# Redesigning a minibinder for an archaeal ZPR1 protein

The target is a ZPR1 zinc finger domain-containing protein from Thermoprotei.

Target sequence: MSLETSEEKDLDEKIISCPVCGRDAVRRERSVETWLGVIKIISITCQHCGYRHVDEILVEPREYGPEEIIIHVRSQKDFRKYLFKSRSAFIELPQFGIEIFPGPDARDEITTVEGVIERFIFRLETLCRDTEDPLRCQEIVDKLKKKIDEEDPDLLIIIRDPTRFSRIIDIGSL

Starting binder: MKEKYYFIFEILKENEFGELVVVGRFVPKDSKVYSTPEEALKEALEYKKKTKEEVPFYIIKIR

Backbone model:
Amino acid sequence: MSLETSEEKDLDEKIISCPVCGRDAVRRERSVETWLGVIKIISITCQHCGYRHVDEILVEPREYGPEEIIIHVRSQKDFRKYLFKSRSAFIELPQFGIEIFPGPDARDEITTVEGVIERFIFRLETLCRDTEDPLRCQEIVDKLKKKIDEEDPDLLIIIRDPTRFSRIIDIGSL
Amino acid sequence: MKEKYYFIFEILKENEFGELVVVGRFVPKDSKVYSTPEEALKEALEYKKKTKEEVPFYIIKIR
Repeated sequence: MSLETSEEKDLDEKIISCPVCGRDAVRRERSVETWLGVIKIISITCQHCGYRHVDEILVEPREYGPEEIIIHVRSQKDFRKYLFKSRSAFIELPQFGIEIFPGPDARDEITTVEGVIERFIFRLETLCRDTEDPLRCQEIVDKLKKKIDEEDPDLLIIIRDPTRFSRIIDIGSL
Repeated sequence: MKEKYYFIFEILKENEFGELVVVGRFVPKDSKVYSTPEEALKEALEYKKKTKEEVPFYIIKIR
């Protein structure tokens, strides 16, 4: 999805110290008005060591969501719903006693409900290899994978976002 | 009954369209199981200081 379909605002370019090699790097920052709101696009490019940083940050939403989004997946159609999940969002699966907290460098994303669960599974699979009870951990992963394919998954997902940037997206209104 | 906290890192790389995508995930070899989210966050931040890659991390709570 292109976030540059609206008018471009403010372009700022400056020289900074490369976070990797310490030599001069170019930081570019610009704001763009989009259907989602005001997006800040940041890039850092160091021609000396090849370091490149790119981030797109929602800084002013066109429409605020709730602090808590509760999604009860009762059919495959529910997995197909889209949402904007901000970098500040916490994700809980209360039926499984598991919650994922974002670190400071987490990123905004537009995704489906299924996509949220798939990323949850990938993270757990990696963790299961290093837990004290890998068999029990893998059982949770296996159950989640099964729910993705069930006609009635009966899966409860809670997304908590203190910034209220996260929200369900009605793709039909775009 | 006892809450356990872990952290996990993701490795981001730019694809052919200029978008950052996750290309790998890992748990540092010397990481532990933590009893509070503050301990897990502190240790994840310490590990992050040692890397030059774009590696966001997440804290996972398991009850």

All structures and binding outcomes here are computed rather than measured.

## Round 1: Y to H at position 6, R to Q at position 63

Binder Y6 rests on target L127 and T131, while binder R63 makes a backbone hydrogen bond with target G97. Do these substitutions leave predicted affinity intact?

Result: No, predicted affinity drops sharply. No reliable complex emerges. Histidine may cover L127 less well than tyrosine, but either substitution could be responsible.

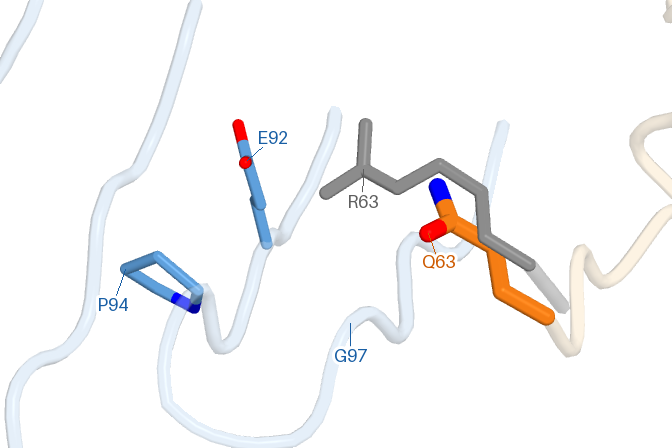
R to Q at position 63 near target E92, P94 and G97, with the old side chain gray, the new one orange and target residues blue. Dashes in these pictures mark polar contacts in a single prediction; the discussion ignores those that don't recur across predictions.

## Round 2: L to F at position 41, I to V at position 59

L41, in the binder's helix, has no consistent contact. I59, in its third strand, touches target F101 and pairs with its backbone. How does changing both affect recognition?

Result: Predicted recognition improves. F41 reaches target F101 and P102, while V59 keeps isoleucine's contacts. Added aromatic packing may help, though the substitutions are not tested separately. Both enter the parent sequence, the best design so far.

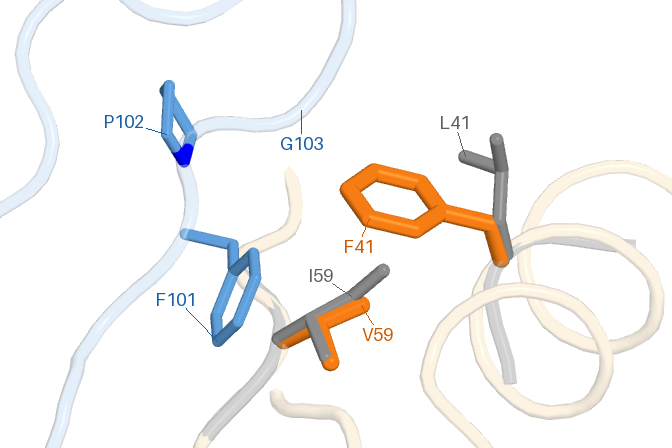
I to V at position 59 and L to F at position 41, with target F101, P102 and G103.

## Round 3: F to Y at position 41, K to R at position 61

Binder F41 lies against target F101 and P102. Binder K61 forms a backbone bond and a salt bridge with target E99. Do the substitutions compromise recognition?

Result: No, predicted recognition is essentially unaffected. Y41 loses steady contact, while R61 forms salt bridges with both target E92 and E99. Loss and gain may cancel. The parent sequence stays.

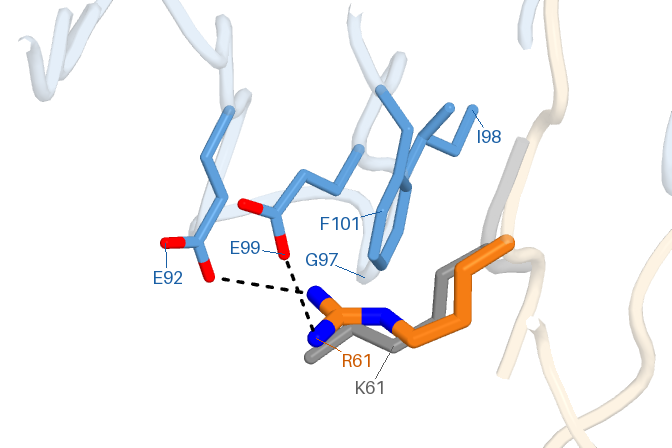
K to R at position 61, with target E92, E99 and F101.

## Round 4: Y to W at position 6, F to V at position 7

Besides touching target L127 and T131, binder Y6 now hydrogen bonds to the target's E132 backbone. Binder F7 only grazes L127. Could this pair tighten the hold?

Result: No, the predicted hold is looser. W6 keeps only L127, and V7 has no steady contact. Tryptophan's different shape and missing hydroxyl may matter, as may trimming position 7.

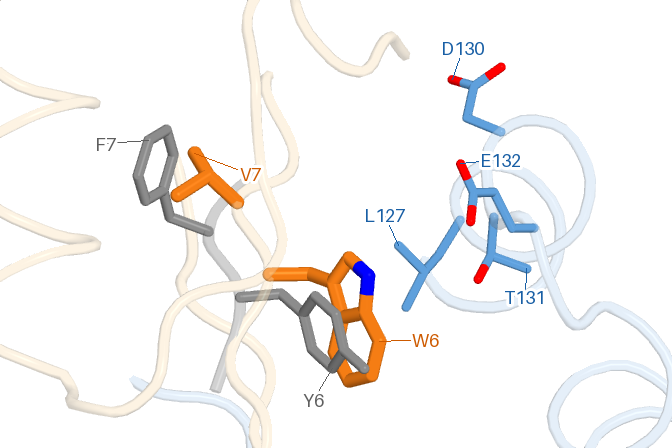
Y to W at position 6 and F to V at position 7, with target L127, T131 and E132.

## Round 5: Y to L at position 6, F to M at position 57

Binder Y6 spans target L127, T131 and E132. Binder F57 bonds to the backbone of target G103 and covers P104. What is the impact of replacing both rings?

Result: Predicted binding strength decreases greatly. The binder has no dependable placement. Both replacements are hydrophobic, which suggests that greasiness alone is insufficient at one or both sites.

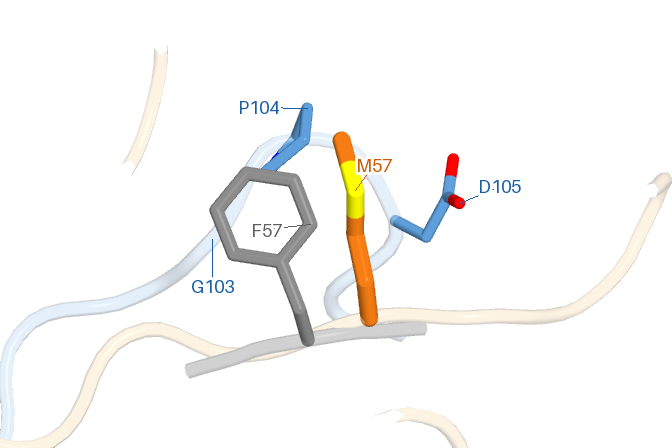
F to M at position 57, with target G103, P104 and D105.

## Round 6: E to D at position 10, Y to F at position 58

Binder E10 forms a salt bridge with target R123. Binder Y58 hydrogen bonds to that arginine and nestles against target I100, P102 and A106. What happens to affinity?

Result: Predicted affinity falls. D10 keeps the salt bridge, but F58 loses the hydrogen bond and the A106 contact. The missing hydroxyl is a plausible cause, although the shorter acid may contribute.

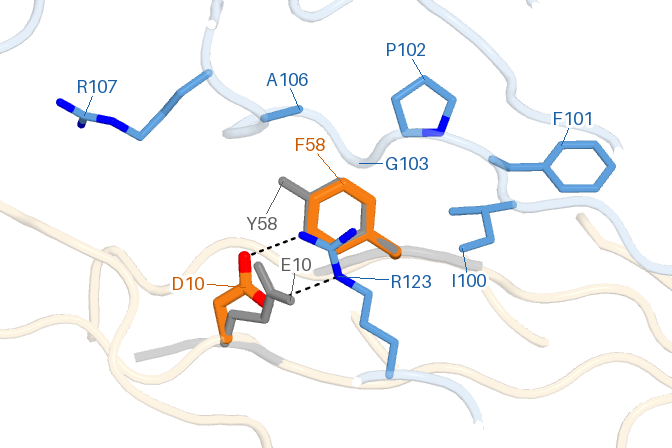
Y to F at position 58 and E to D at position 10, with target I100, P102, A106 and R123.

## Round 7: F to L at position 41, I to W at position 60

Binder F41 contacts target F101 and P102, and binder I60 sits against target I100 and L127. Does affinity survive these substitutions?

Result: No, predicted affinity plummets. No convincing complex forms. The starting design docks with L41, so suspicion falls on tryptophan, which may be too bulky where the target's strand meets its helix.

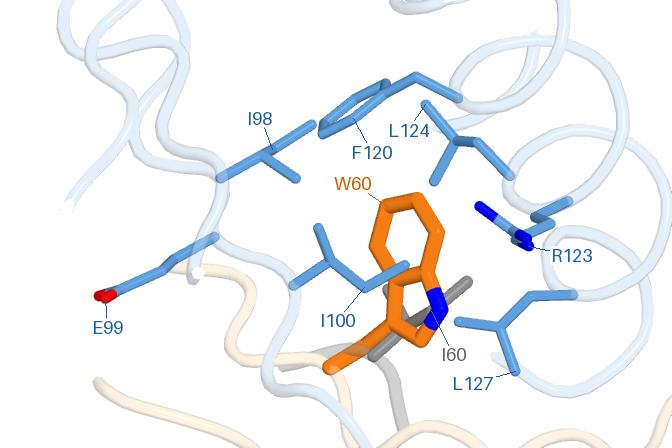
I to W at position 60, with target I100, L124 and L127.

## Round 8: L to Q at position 12, R to L at position 63

Binder L12 leans on target R107. Binder R63 makes backbone hydrogen bonds to target G97 and R136. How does recognition respond?

Result: Predicted recognition suffers. L63 keeps both bonds, but Q12 lets go of R107, and binder F57 loses its backbone bond to target G103. Lost packing and frayed strand pairing could explain the decline.

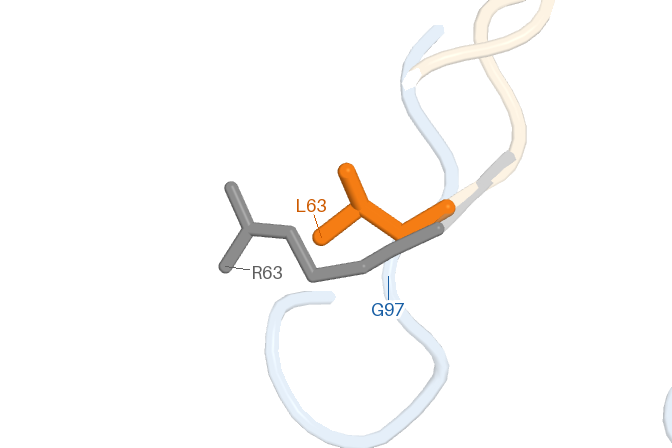
R to L at position 63, with target G97.

## Round 9: Y to K at position 58, I to L at position 62

Binder Y58 fits among target I100, P102, A106 and R123, while binder I62 brushes target G97, L127 and T131. Do these substitutions compromise recognition?

Result: Yes, predicted recognition is severely compromised. The binding arrangement becomes uncertain. Lysine probably hurts by removing the ring and bringing positive charge near R123, though L62 may share the blame.

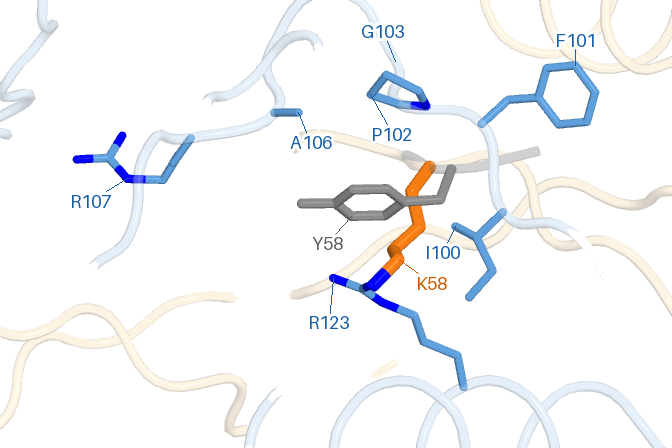
Y to K at position 58, laid onto the earlier design's pose, with target I100, P102 and R123.

## Round 10: E to Q at position 14, R to Q at position 63

Binder E14 forms a salt bridge with target R52, and binder R63 bonds through its backbone to target G97 and R136. Could two glutamines tighten the hold?

Result: No, the predicted hold stays similar. Q14 hydrogen bonds to the R52 backbone, and Q63 keeps arginine's contacts. Neither charge seems essential, which points toward histidine as the problem in round 1. The parent sequence is unchanged.

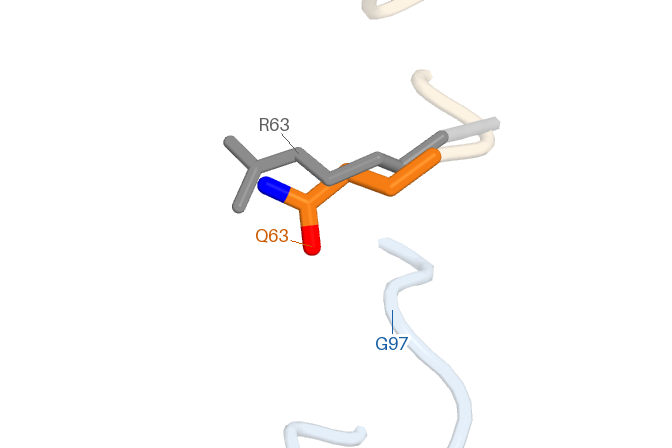
R to Q at position 63, with target G97.

## Round 11: E to Q at position 10, K to F at position 61

Binder E10 pairs with target R123, and binder K61 with target E99. What does removing these binder charges do to binding strength?

Result: Predicted binding strength decreases steeply. No trustworthy complex appears. Neither replacement can form a salt bridge, so lost charge pairing is a reasonable explanation.

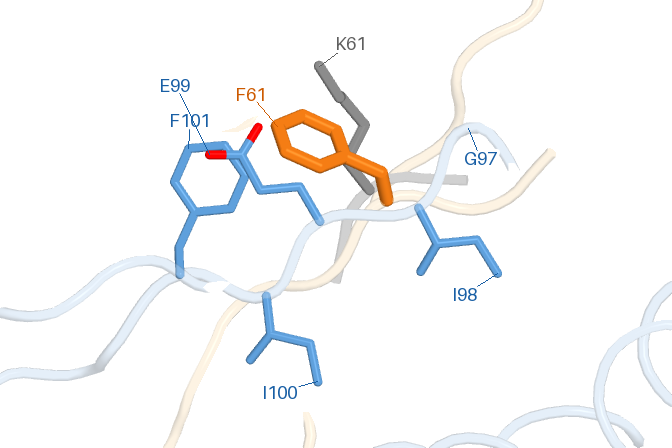
K to F at position 61, laid onto the earlier design's pose, with target E99 and F101.

## Round 12: E to Q at position 54, I to R at position 60

Binder E54 sits near the similarly charged target D105. Binder I60 touches target I100 and L127. What happens to affinity when both change?

Result: Predicted affinity falls drastically. The binder finds no clear placement. Any relief from neutralizing E54 is probably outweighed by forcing a long, charged arginine into a hydrophobic site beside target R123.

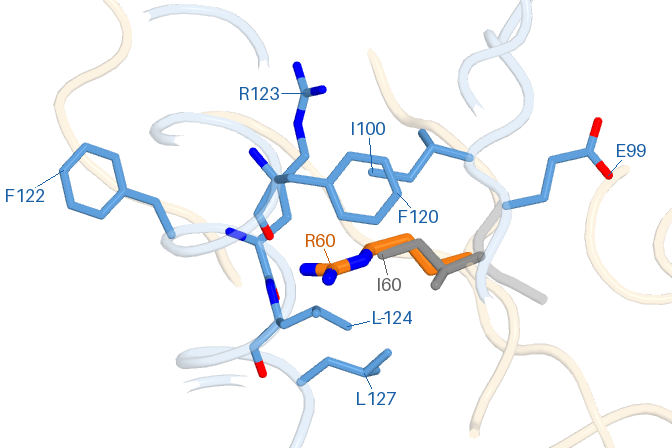
I to R at position 60, laid onto the earlier design's pose, with target I100, R123 and L127.

## Round 13: L to I at position 45, I to H at position 62

Binder L45 skims target P104, and binder I62 lightly touches target G97, L127 and T131. Do these substitutions preserve affinity?

Result: No, predicted affinity drops sharply. The complex is no longer reliably modelled. Such faint contacts do not explain so large a loss.

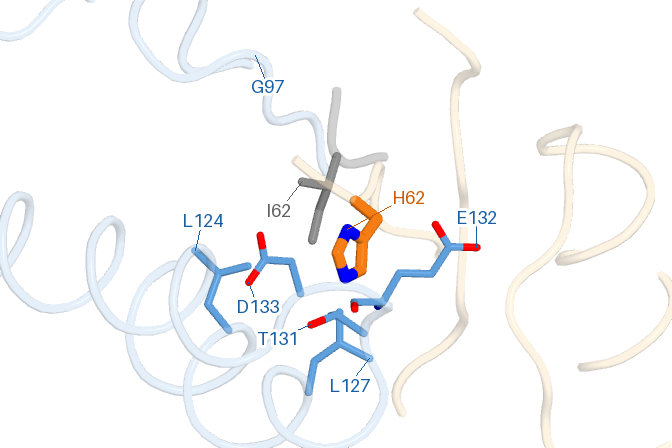
I to H at position 62, laid onto the earlier design's pose, with target G97, L127 and T131.

## Round 14: I to H at position 8, I to L at position 60

Binder I8 rests on target R123 and T126, and binder I60 on target I100 and L127. What is the effect on recognition?

Result: Predicted recognition suffers badly. H8 trades T126 for L127, L60 additionally reaches target L124, and binder K4 loses its salt bridge to target E132. Plenty of contact remains, so the fit may depend on isoleucine's branched shape at one or both positions.

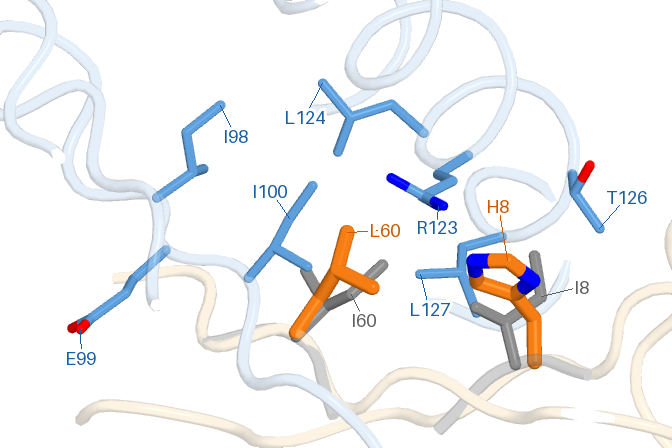
I to L at position 60 and I to H at position 8, with target I100, R123, L124, T126 and L127.

## Round 15: K to H at position 48, Y to D at position 58

Binder K48 forms a salt bridge with target D105, while binder Y58 contacts target I100, P102, A106 and R123. Does this pair impair recognition?

Result: Yes, predicted recognition is heavily compromised. H48 hardly reaches D105. D58 gains a salt bridge with R123 but abandons P102 and A106. The new charge pair apparently cannot offset the lost ring and lysine.

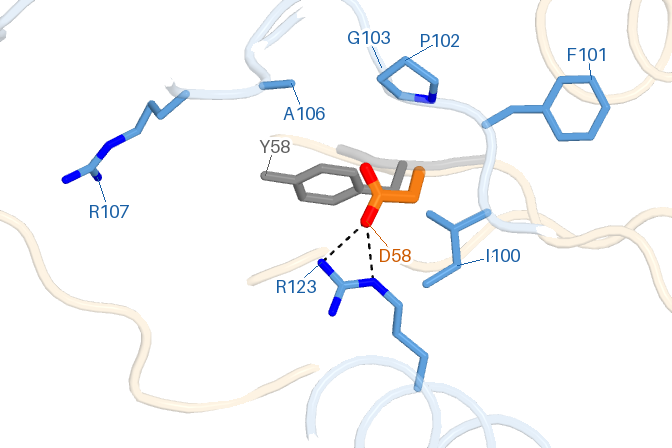
Y to D at position 58, with target I100, P102, A106 and R123.

## Round 16: Y to V at position 6, L to W at position 20

Binder Y6 engages target L127, T131 and E132. Binder L20 only brushes target V54 and R107. Could these substitutions strengthen the hold?

Result: No, the predicted hold is far looser. No credible complex results. Valine likely cannot match tyrosine's reach, though bulky W20 could also interfere.

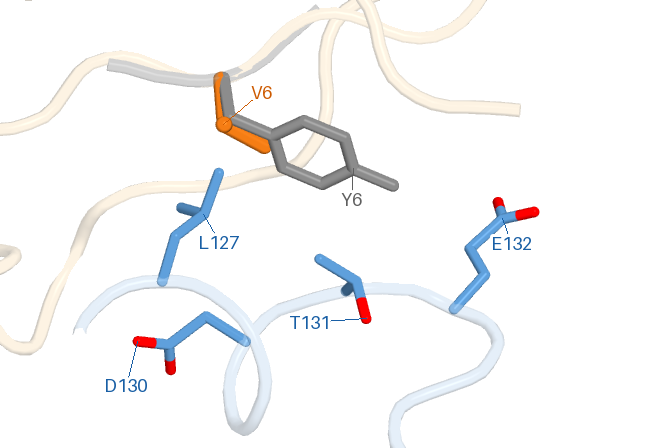
Y to V at position 6, laid onto the earlier design's pose, with target L127, T131 and E132.

## Round 17: I to V at position 8, P to R at position 37

Binder I8 lies against target R123 and T126. P37, in the binder's helix, just grazes target F101. What is the impact on binding strength?

Result: Predicted binding strength increases. V8 keeps both contacts, R37 settles against F101, and binder I60 gains contact with R123, although binder K61 loses its salt bridge to target E99. Arginine may suit the aromatic ring, and valine preserves branching, but their contributions cannot be separated. Both are carried forward.

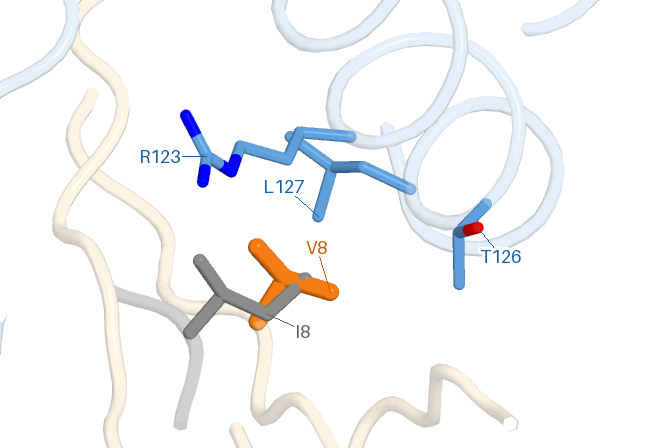
I to V at position 8, with target R123, T126 and L127.

## The best design

The round 17 design is the best overall, combining V8, R37, F41 and V59 in a confidently predicted complex.

Final binder: MKEKYYFVFEILKENEFGELVVVGRFVPKDSKVYSTREEAFKEALEYKKKTKEEVPFYVIKIR

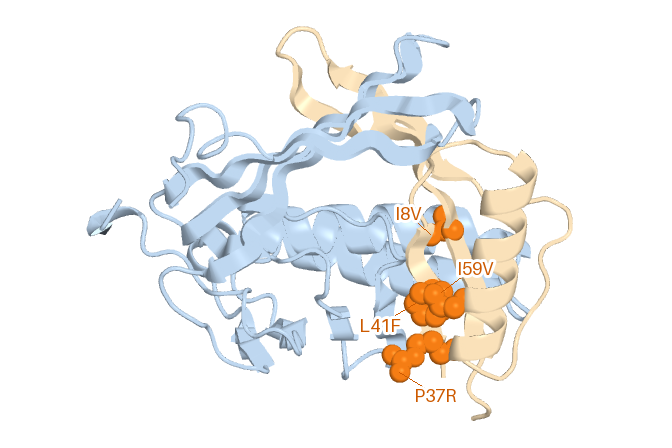
The final complex, with the target pale blue, the binder pale orange and side chains that differ from the start as orange spheres.

## What this target wants

The predictions favor a binder strand that extends the target's sheet, with binder positions 57, 59, 61 and 63 pairing with the backbone of target G103, F101, E99 and G97.

Against the target's helix and neighboring strand, they favor tyrosine at binder positions 6 and 58, isoleucine at 60, and a compact branched residue at 8. Around target F101 to P104, the favored binder residues are R37, F41, F57 and V59. Complementary charges also seem useful: binder E10 facing target R123, K48 facing D105, and a basic residue at 61 near E99. Binder positions 14 and 63 appear more forgiving.

Because substitutions come in pairs, individual preferences remain inferences. Still, the predictions argue against replacing Y6 or Y58, putting bulk or charge at position 60, or assuming that a lightly touching residue such as I62 is free to change.